Nanobody mutations against a Clostridium phage tail assembly protein

The site on this Clostridium phage tail assembly protein mixes nonpolar side chains with charged groups and exposed backbone. The chemical problem is to cover the nonpolar surface while giving partners to any polar atoms cut off from water. All structures and outcomes here are computed predictions, untested by experiment.

Target sequence: MENNIEIIGTGTLKLKRPISIDGKETNEIKYDFDKLTGMDIEEVFKEATRSGYMISASYELDPIIGGRMFAKASDLDFSDVNRLKLKDYTEAANIARAFFIQDSDGNQEESN

Starting nanobody: QVQLVESGGGLVQAGGSLRLSCAASGSISKVIFWGWYRQAPGKQREVVATSFTDTNIKYADSVKGRFTISRDNDKNTVDLQMNNLKPEDTADYYCRAIIIDLSGGMGNYWGQGTQVTVSS

This is the structural model for those sequences.
């Protein structure tokens, strides 16, 4: 039970709609969230704030923050991740979101 | 409201096979992560196999080559095919999922478990 977190942290996102990154057609993106540190989230917050984006208390659920964190995990610039077609972008953000919540909740005896 | 229900556990002789299933029900848009975990008496719960998105499948070293995880995105189910079972595979087996509900929220859910006993 203590060793379940790293299972979500790495993988490959296969794009439904390839895009060009650095002159190469890209149809999949490898990511590794386990390598990230507090410096990466600090940089994400600084870049988002510089762009005028208002970061909320629920940042780990925010698809803009999720996409920026996915870019860090993939060694890509957010400007490239931001060009993914919307379904692929949403999947990238969901991967980051899943990483953030993977140990948060368990089932409850009563839920409401 | 989402629930996970496991099935397929039981008693089997060493060298035999079992197939576990887990079904997610409720207000489900998408299941992004499935995991099978197990807990033997007196031991910590450990990961057995995971399927994250459609392309990222991982196995514990102790089960590689014997167990196969597979998912059905249309039925919102995950199976664990367990072959060449050994007494050390005896445990309670738990299903876990990370699910996007119909309102767009994301949650982490566990089933209540199914018992597997492998006799020698």
């Amino acid at each position: 039970m203590e060793n379940n977190i790293e299972i979500i942290g790495t993988g490959t996102l296969k794009l439904k709609r390839p895009i060009s990154i650095d002159g190469k057609e890209t149809n999949e993106i490898k990511y590794d969230f386990d390598k990230l540190t507090g410096m990466d989230i600090e940089e994400v917050f600084k870049e988002a704030t510089r762009s005028g984006y208002m970061i909320s208390a629920s940042y780990e659920l925010d698809p803009i923050i999720g996409g920026r964190m996915f870019a860090k995990a993939s060694d890509l610039d957010f400007s490239d991740v931001n060009r993914l077609k919307l379904k692929d972008y949403t999947e990238a953000a969901n991967i980051a979101r899943a990483f953030f919540i993977q140990d948060s909740d368990g089932n409850q005896e009563e839920s409401n | 409201q989402v629930q996970l229900v496991e099935s397929g556990g039981g008693l089997v002789q060493a060298g035999g096979s079992l197939r576990l299933s887990c079904a997610a029900s409720g207000s489900i848009s998408k299941v992004i992560f499935w995991g099978w975990y197990r807990q033997a008496p007196g031991k910590q719960r450990e990961v057995v196999a995971t399927s994250f998105t459609d392309t990222n499948i991982k196995y514990a070293d102790s089960v590689k080559g014997r167990f196969t995880i597979s998912r059905d995105n249309d039925k919102n189910t995950v199976d664990l095919q367990m072959n060449n079972l050994k007494p050390e595979d005896t445990a309670d087996y738990y299903c876990r999922a990370i699910i996007i509900d119909l309102s767009g929220g994301m949650g982490n859910y566990w089933g209540q478990g199914t018992q597997v006993t492998v006799s020698s």

Numbering is sequential along each chain, with no antibody scheme. Mutations are always in the binder, and each variant is built on the reference, the best design so far.

1. Phe52→Asp and Asn56→Asp in CDR2 come with Asn108→Ser in CDR3. Phe52 rests on target Ile8, Tyr31, Ile95 and Ala98, Asn56 hydrogen-bonds to target Tyr31 and the Thr12 backbone, and Asn108 grazes the target near Gln102. Against the reference, the predicted hold is far looser. No reliable pose emerges. Burying a carboxylate in place of Phe52 is a plausible cost, though the mutations cannot be separated.

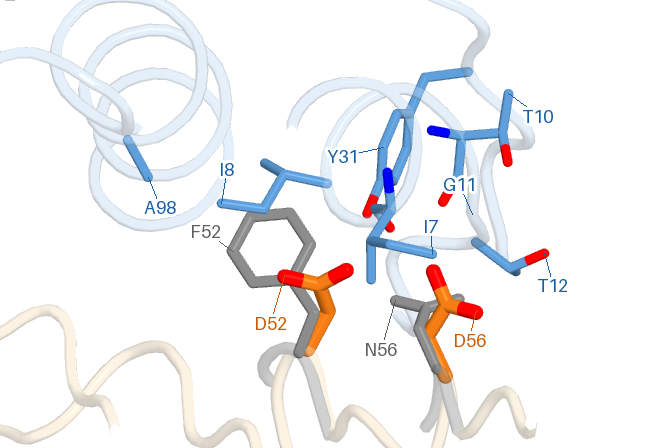
Phe52→Asp and Asn56→Asp overlaid on the earlier pose near target Ile8, Thr12 and Tyr31, with old side chains gray, new ones orange and target residues blue. Each close-up shows one of several predicted models, with close polar atoms joined by dashes; the description keeps to bonds found in a majority of the models.

2. Asn56→Asp is combined with Ile100→Arg and Asn108→Arg, where Ile100 of CDR3 lies against target Asn94. As a result, much predicted affinity is lost. The binder has no dependable placement, so contacts cannot show which new charge matters.

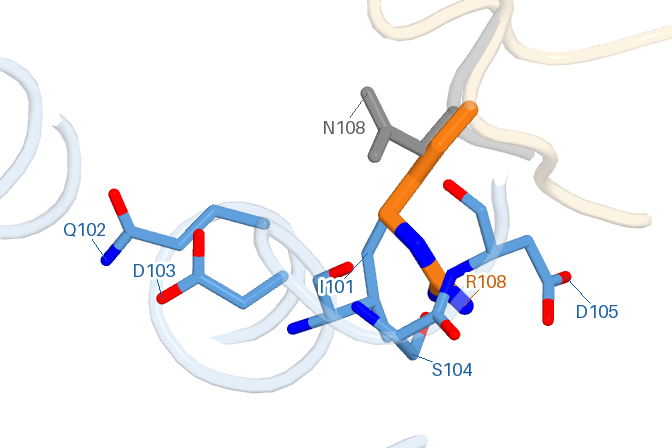
Asn108→Arg overlaid on the earlier pose near target Gln102 and Asp103.

3. Ile100→Asp, Asn108→Gly and Tyr109→Phe alter the contact with target Asn94, the grazing residue and a ring with no steady partner. If they go ahead, the reference is expected to remain much the better binder. The complex is unresolved. Charge at 100 or added flexibility at 108 may be responsible.

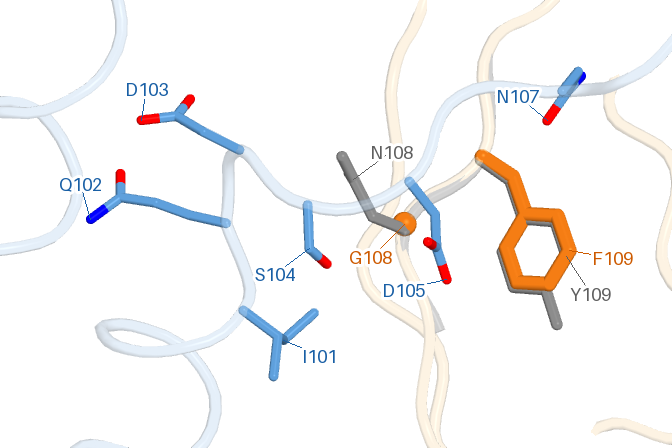
Asn108→Gly and Tyr109→Phe overlaid on the earlier pose near target Gln102 and Asn107.

4. Thr55→Arg replaces a CDR2 residue touching target Lys14 and bonding to the Thr12 backbone. It accompanies Ile100→Leu, Tyr109→Gly and Arg96→Leu, whose arginine only brushes target Gln102 and Asp103. Given these, the binder is predicted to bind far worse. No convincing pose forms. Arginine beside target Lys14 could be repelled, and the other mutations could reshape CDR3.

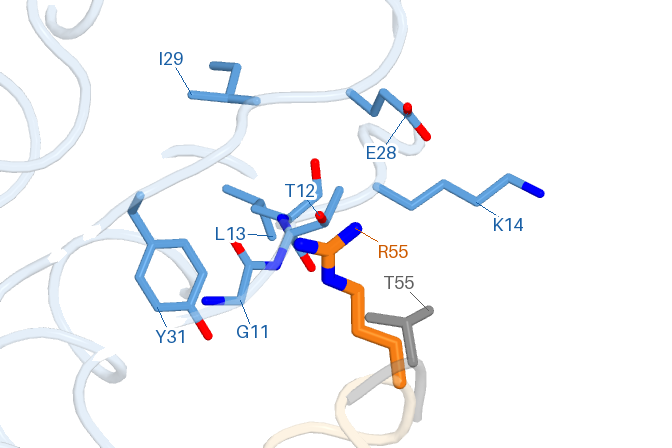
Thr55→Arg overlaid on the earlier pose near target Thr12 and Lys14.

5. Thr50→His changes a CDR2 residue resting on target Ile7, alongside Asn108→Ser and Tyr109→Phe at loosely engaged positions. The predicted call is better, and this variant becomes the reference. His50 covers target Ile7 and Ile8 and bonds to the Ile8 backbone. Ser108 bonds to the target around Gln102, Ser104 and Gly106, while Phe109 lies on target Gly106 and Asn107. The pose shifts: binder Phe52 reaches target Phe99 and Arg96 finds the target Ile5 backbone, but Thr55 loses its bond. Pairing exposed backbone probably helps, though no single mutation can be credited.

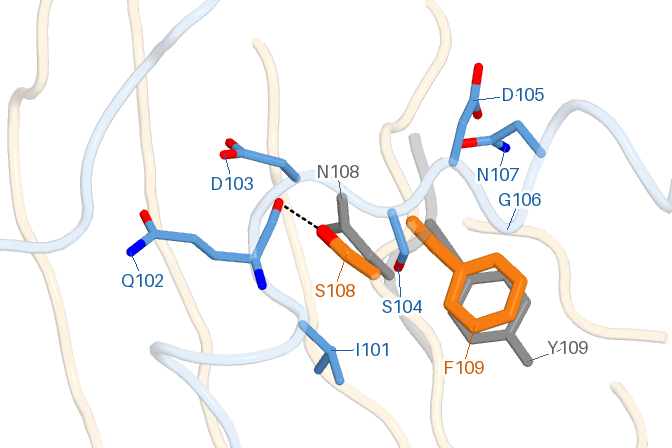
Asn108→Ser and Tyr109→Phe near target Gln102, Ser104, Gly106 and Asn107.

6. Lys30→Thr and Ile32→Gln in CDR1 join Phe52→Trp and Asn56→Thr. Lys30 forms a salt bridge with target Glu91, Ile32 touches target Asn94, Phe52 sits among target Ile7, Ile95, Ala98 and Phe99, and Asn56 bonds to target Tyr31. Binding is expected to decrease relative to the reference. Gln32 bonds to target Glu91 and Thr56 to the target Thr12 backbone, but the salt bridge, the Tyr31 bond and the Phe99 contact disappear. The new bonds apparently do not compensate.

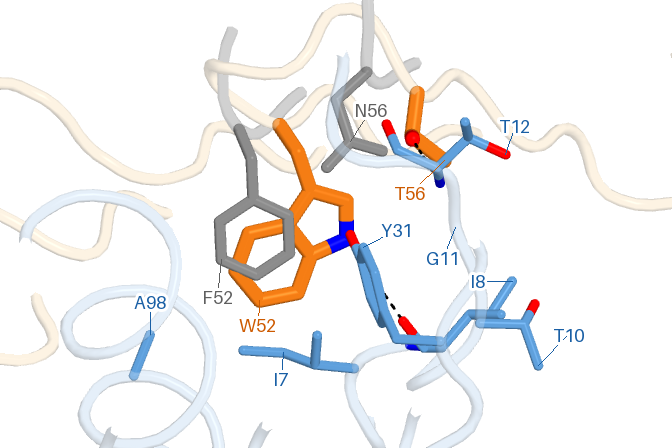
Phe52→Trp and Asn56→Thr near target Ile7, Thr12, Tyr31 and Ala98.

7. Ile32→Lys, Phe33→Trp, His50→Ser and Phe109→Asn change residues touching target Asn94, Ile7, Ile8 and Gly106, respectively. The modelled hold is much looser than that of the reference. No trustworthy pose remains, perhaps because small polar groups at 50 and 109 cover less surface than rings.

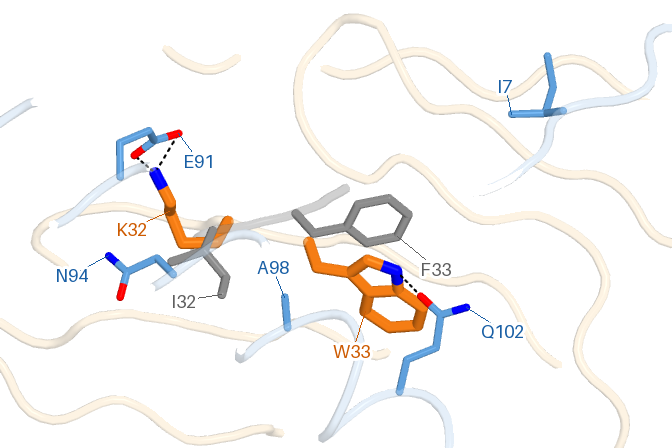
Ile32→Lys and Phe33→Trp near target Ile7, Glu91 and Asn94.

8. Phe33→Trp alone enlarges the CDR1 ring on target Ile7. As a result, predicted affinity is lost. Trp33 still touches that isoleucine, but binder Phe52 loses target Phe99 and binder Ile98 loses target Gln102. The larger ring may nudge its neighbours away without gaining a partner.

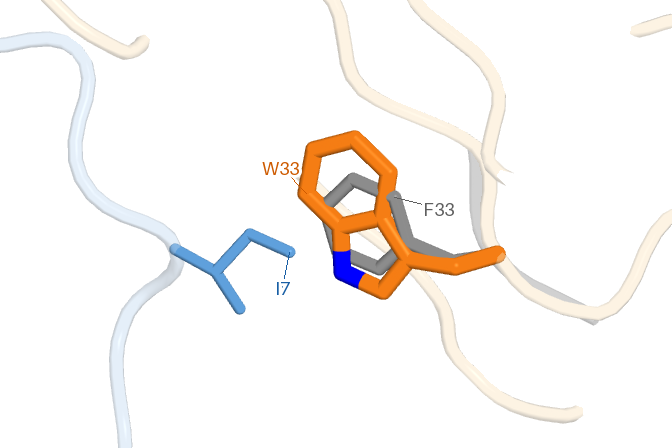
Phe33→Trp beside target Ile7.

9. Phe52→Tyr adds a hydroxyl to the ring in the target's nonpolar patch. If it goes ahead, the reference is predicted to be roughly matched. Tyr52 keeps target Ile95 and Ala98 but leaves Ile7 and Phe99, while binder Ile32 picks up target Ala98. A similar ring seems sufficient, and the reference stays.

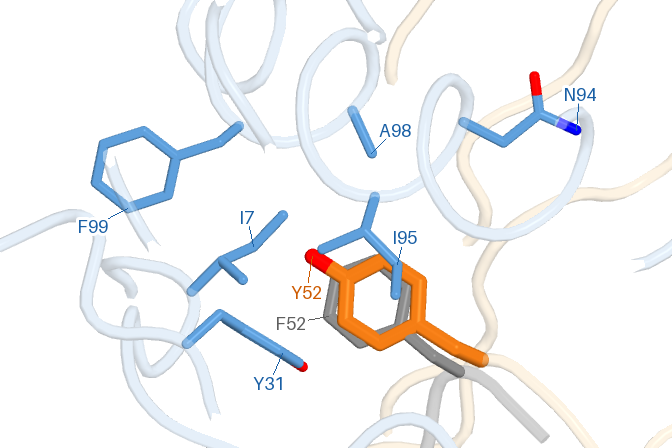
Phe52→Tyr near target Ile7, Ile95, Ala98 and Phe99.

10. Asn56→Asp alone puts a charge on the residue bonded to target Tyr31. Given this mutation, the binder is predicted to bind better, so it is carried forward. Asp56 keeps that bond and adds one to the target Thr12 backbone. A carboxylate plausibly suits both donors, since each of its oxygens accepts hydrogen bonds. Its poor showing in variants 1 and 2 may reflect the accompanying mutations or the earlier pose.

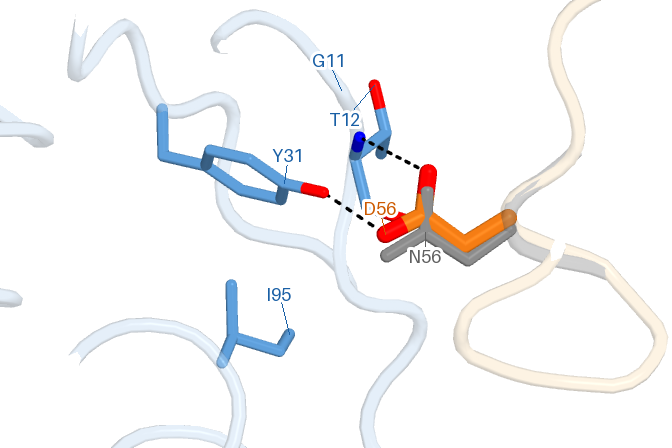
Asn56→Asp near target Thr12 and Tyr31.

11. Phe52→Leu removes the ring from the nonpolar patch. With it come Ile98→Leu, where isoleucine touches target Ala98, Ile101 and Gln102, and Gly107→Asp, where glycine skims target Ile101 and Ser104. The computed call is far worse. The binding mode is undefined. Leucines may fit these surfaces poorly, or aspartate may be repelled by the acidic target loop.

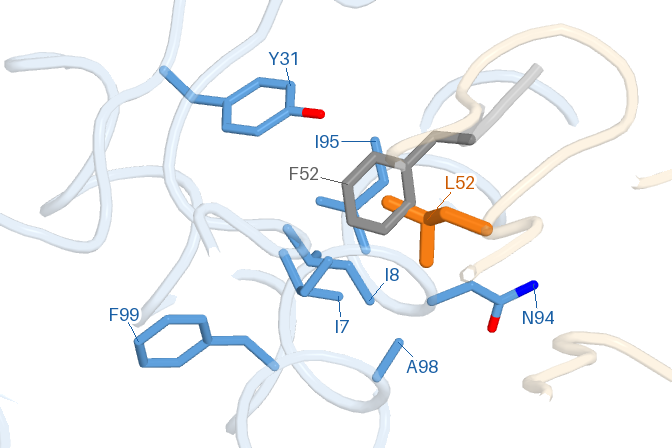
Phe52→Leu near target Ile7, Ile95, Ala98 and Phe99.

12. Phe52→Val, Asp56→Leu, Ser108→Tyr and Phe109→Gln alter the contacts with the nonpolar patch, target Thr12 and Tyr31, and the target loop around Gly106. Binding is expected to fall far below the reference. No credible complex results, probably because packing and hydrogen bonding are disturbed together.

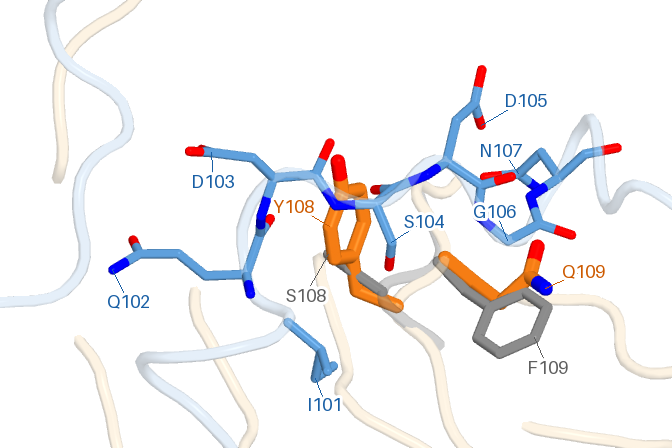
Ser108→Tyr and Phe109→Gln overlaid on the earlier pose near target Ser104, Gly106 and Asn107.

13. Phe52→Met and Asp56→Ala replace the same CDR2 ring and carboxylate, while Ile100→Asp changes a residue now only skirting target Asn94 and Arg97. The predicted hold is far looser. Asp100 forms a salt bridge with target Arg97, but Met52 loses target Ala98 and Phe99, and Ala56 cannot supply the hydrogen bonds. A peripheral ion pair seems a poor trade for these.

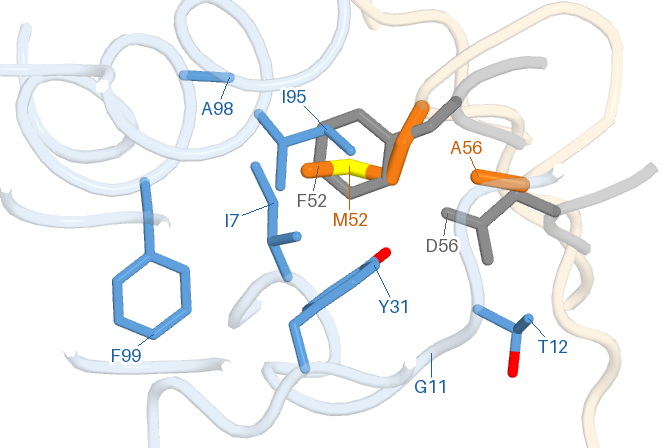
Phe52→Met and Asp56→Ala near target Ile7, Thr12, Tyr31 and Ile95.

14. Ile32→Gln, Ile98→Val, Ser108→Asn and Phe109→Leu change residues against target Asn94, Gln102, Ser104 and Gly106, respectively. As a result, modelled affinity drops sharply. Gln32 bonds to target Glu91 and Asn94, but Val98 no longer reaches target Gln102. Asn108 bonds to the target Gln102 backbone while losing Ser104 and Gly106, and Leu109 has no steady partner. A weaker CDR3 grip is the likely cost.

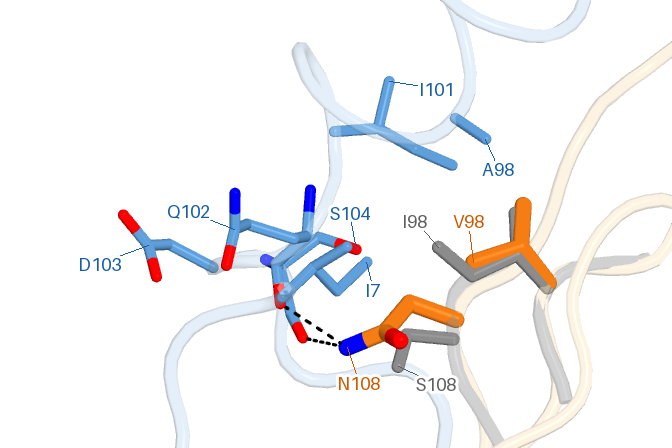
Ser108→Asn and Ile98→Val near target Ala98, Ile101, Gln102 and Ser104.

15. Ile32→Gln, beside target Asn94, joins His50→Gln and Asp56→His, which replace the partners of the target Ile8 and Thr12 backbones. If they go ahead, the reference is predicted to bind much better than the variant. Gln32 bonds to target Asn94 and Arg97, and Gln50 to the target Glu6 and Ile8 backbone. His56 keeps target Tyr31 but loses the Thr12 bond. These contacts do not explain so large a drop.

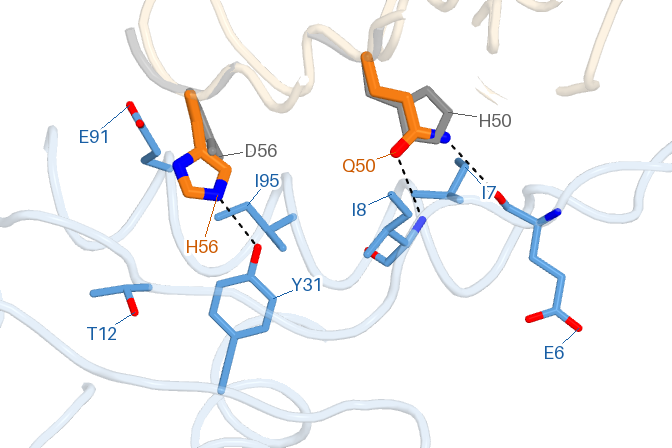
Asp56→His and His50→Gln near target Ile8, Thr12 and Tyr31, with the old binder overlaid on the new pose.

16. Ile32→Val trims the residue on target Asn94, and Asp54→Glu lengthens one without a steady partner. Gly107→Lys adds a side chain near target Ser104, and Phe109→Tyr restores the original ring by target Gly106 and Asn107. Given these, the binder is expected to bind better, and all are kept. Lys107 lies along target Ser104, Gly106 and Glu109. Val32 retains target Asn94, Tyr109 retains Gly106, and Glu54 stays free. Lysine's reach and charge may suit this acidic loop, although no salt bridge appears and its effect is not isolated.

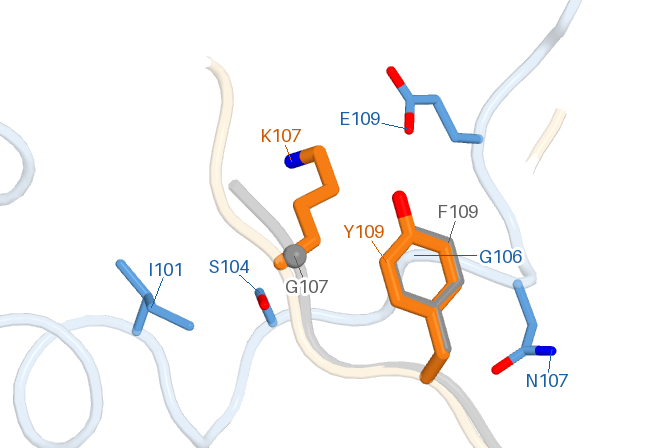
Gly107→Lys and Phe109→Tyr near target Ser104, Gly106 and Glu109.

17. Val32→Phe and Phe33→Thr change the contacts with target Asn94 and Ile7. Arg96→Lys and Ser108→Asp replace residues bonded to the target at Ile5 and Gln102, and at Ser104 and Gly106. The predicted call is far worse. The pose becomes uncertain. Lysine may fail to bridge as arginine does, and aspartate brings negative charge to an acidic loop.

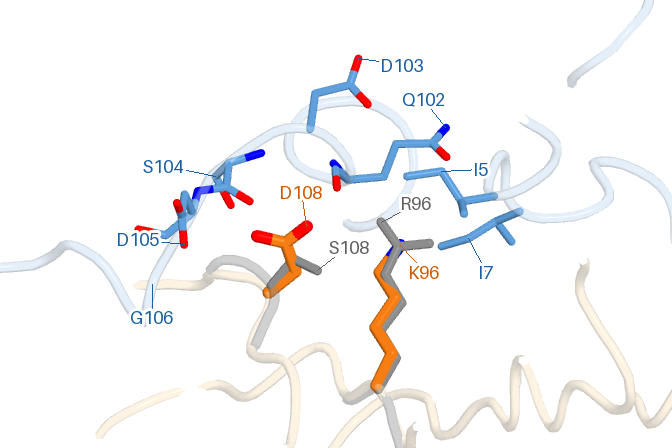
Ser108→Asp and Arg96→Lys overlaid on the earlier pose near target Ile5, Gln102 and Ser104.

18. Lys30→Ser, Phe52→Ile and Lys107→Ala replace the partners of target Glu91, the nonpolar patch and the Ser104–Glu109 loop. Binding is expected to decrease greatly relative to the reference. Ser30 loses the salt bridge, Ile52 holds only target Ile95, and Ala107 scarcely reaches the loop. Each smaller side chain could contribute.

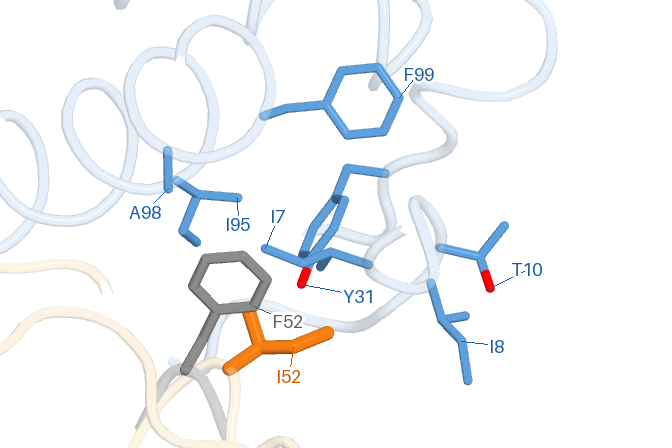
Phe52→Ile near target Ile7, Ile95, Ala98 and Phe99.

The overall best is variant 16, predicted to bind far better than the start, with a confidently modelled interface. It carries Ile32→Val, Thr50→His, Asp54→Glu, Asn56→Asp, Gly107→Lys and Asn108→Ser.

Final sequence: QVQLVESGGGLVQAGGSLRLSCAASGSISKVVFWGWYRQAPGKQREVVAHSFTETDIKYADSVKGRFTISRDNDKNTVDLQMNNLKPEDTADYYCRAIIIDLSGGMKSYWGQGTQVTVSS

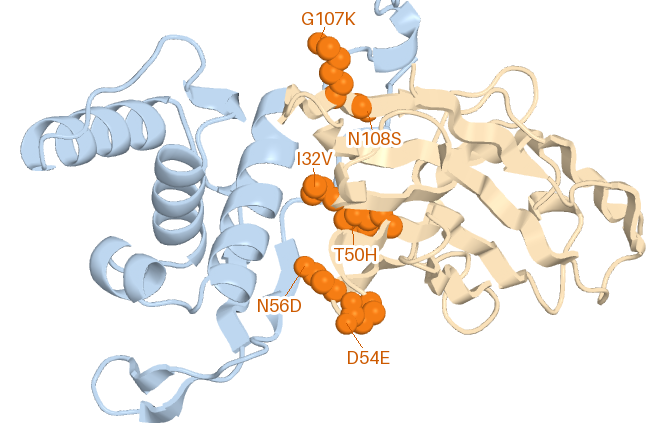
The final complex, with the target pale blue, the binder pale orange and side chains that differ from the start as orange spheres.

The predictions favor phenylalanine or tyrosine at binder position 52, facing target Ile95 and Ala98, and phenylalanine at 33 on target Ile7. Around these rings they favor polar partners: His50 by target Ile8, Asp56 for target Thr12 and Tyr31, Lys30 for target Glu91, and Arg96 for the target Ile5 and Gln102 backbone. In CDR3 they favor Ile98 against the target helix, with Lys107, a small Ser108 and an aromatic 109 along the target's Ser104–Glu109 loop.

They disfavor tryptophan at 33, nonaromatic residues at 52, nonpolar ones at 56 and acids at 107 or 108, and extra hydrogen bonds from Gln32 rescue no variant. Only Phe33→Trp, Phe52→Tyr and Asn56→Asp are tested alone, so the other preferences remain inferences from combined mutations.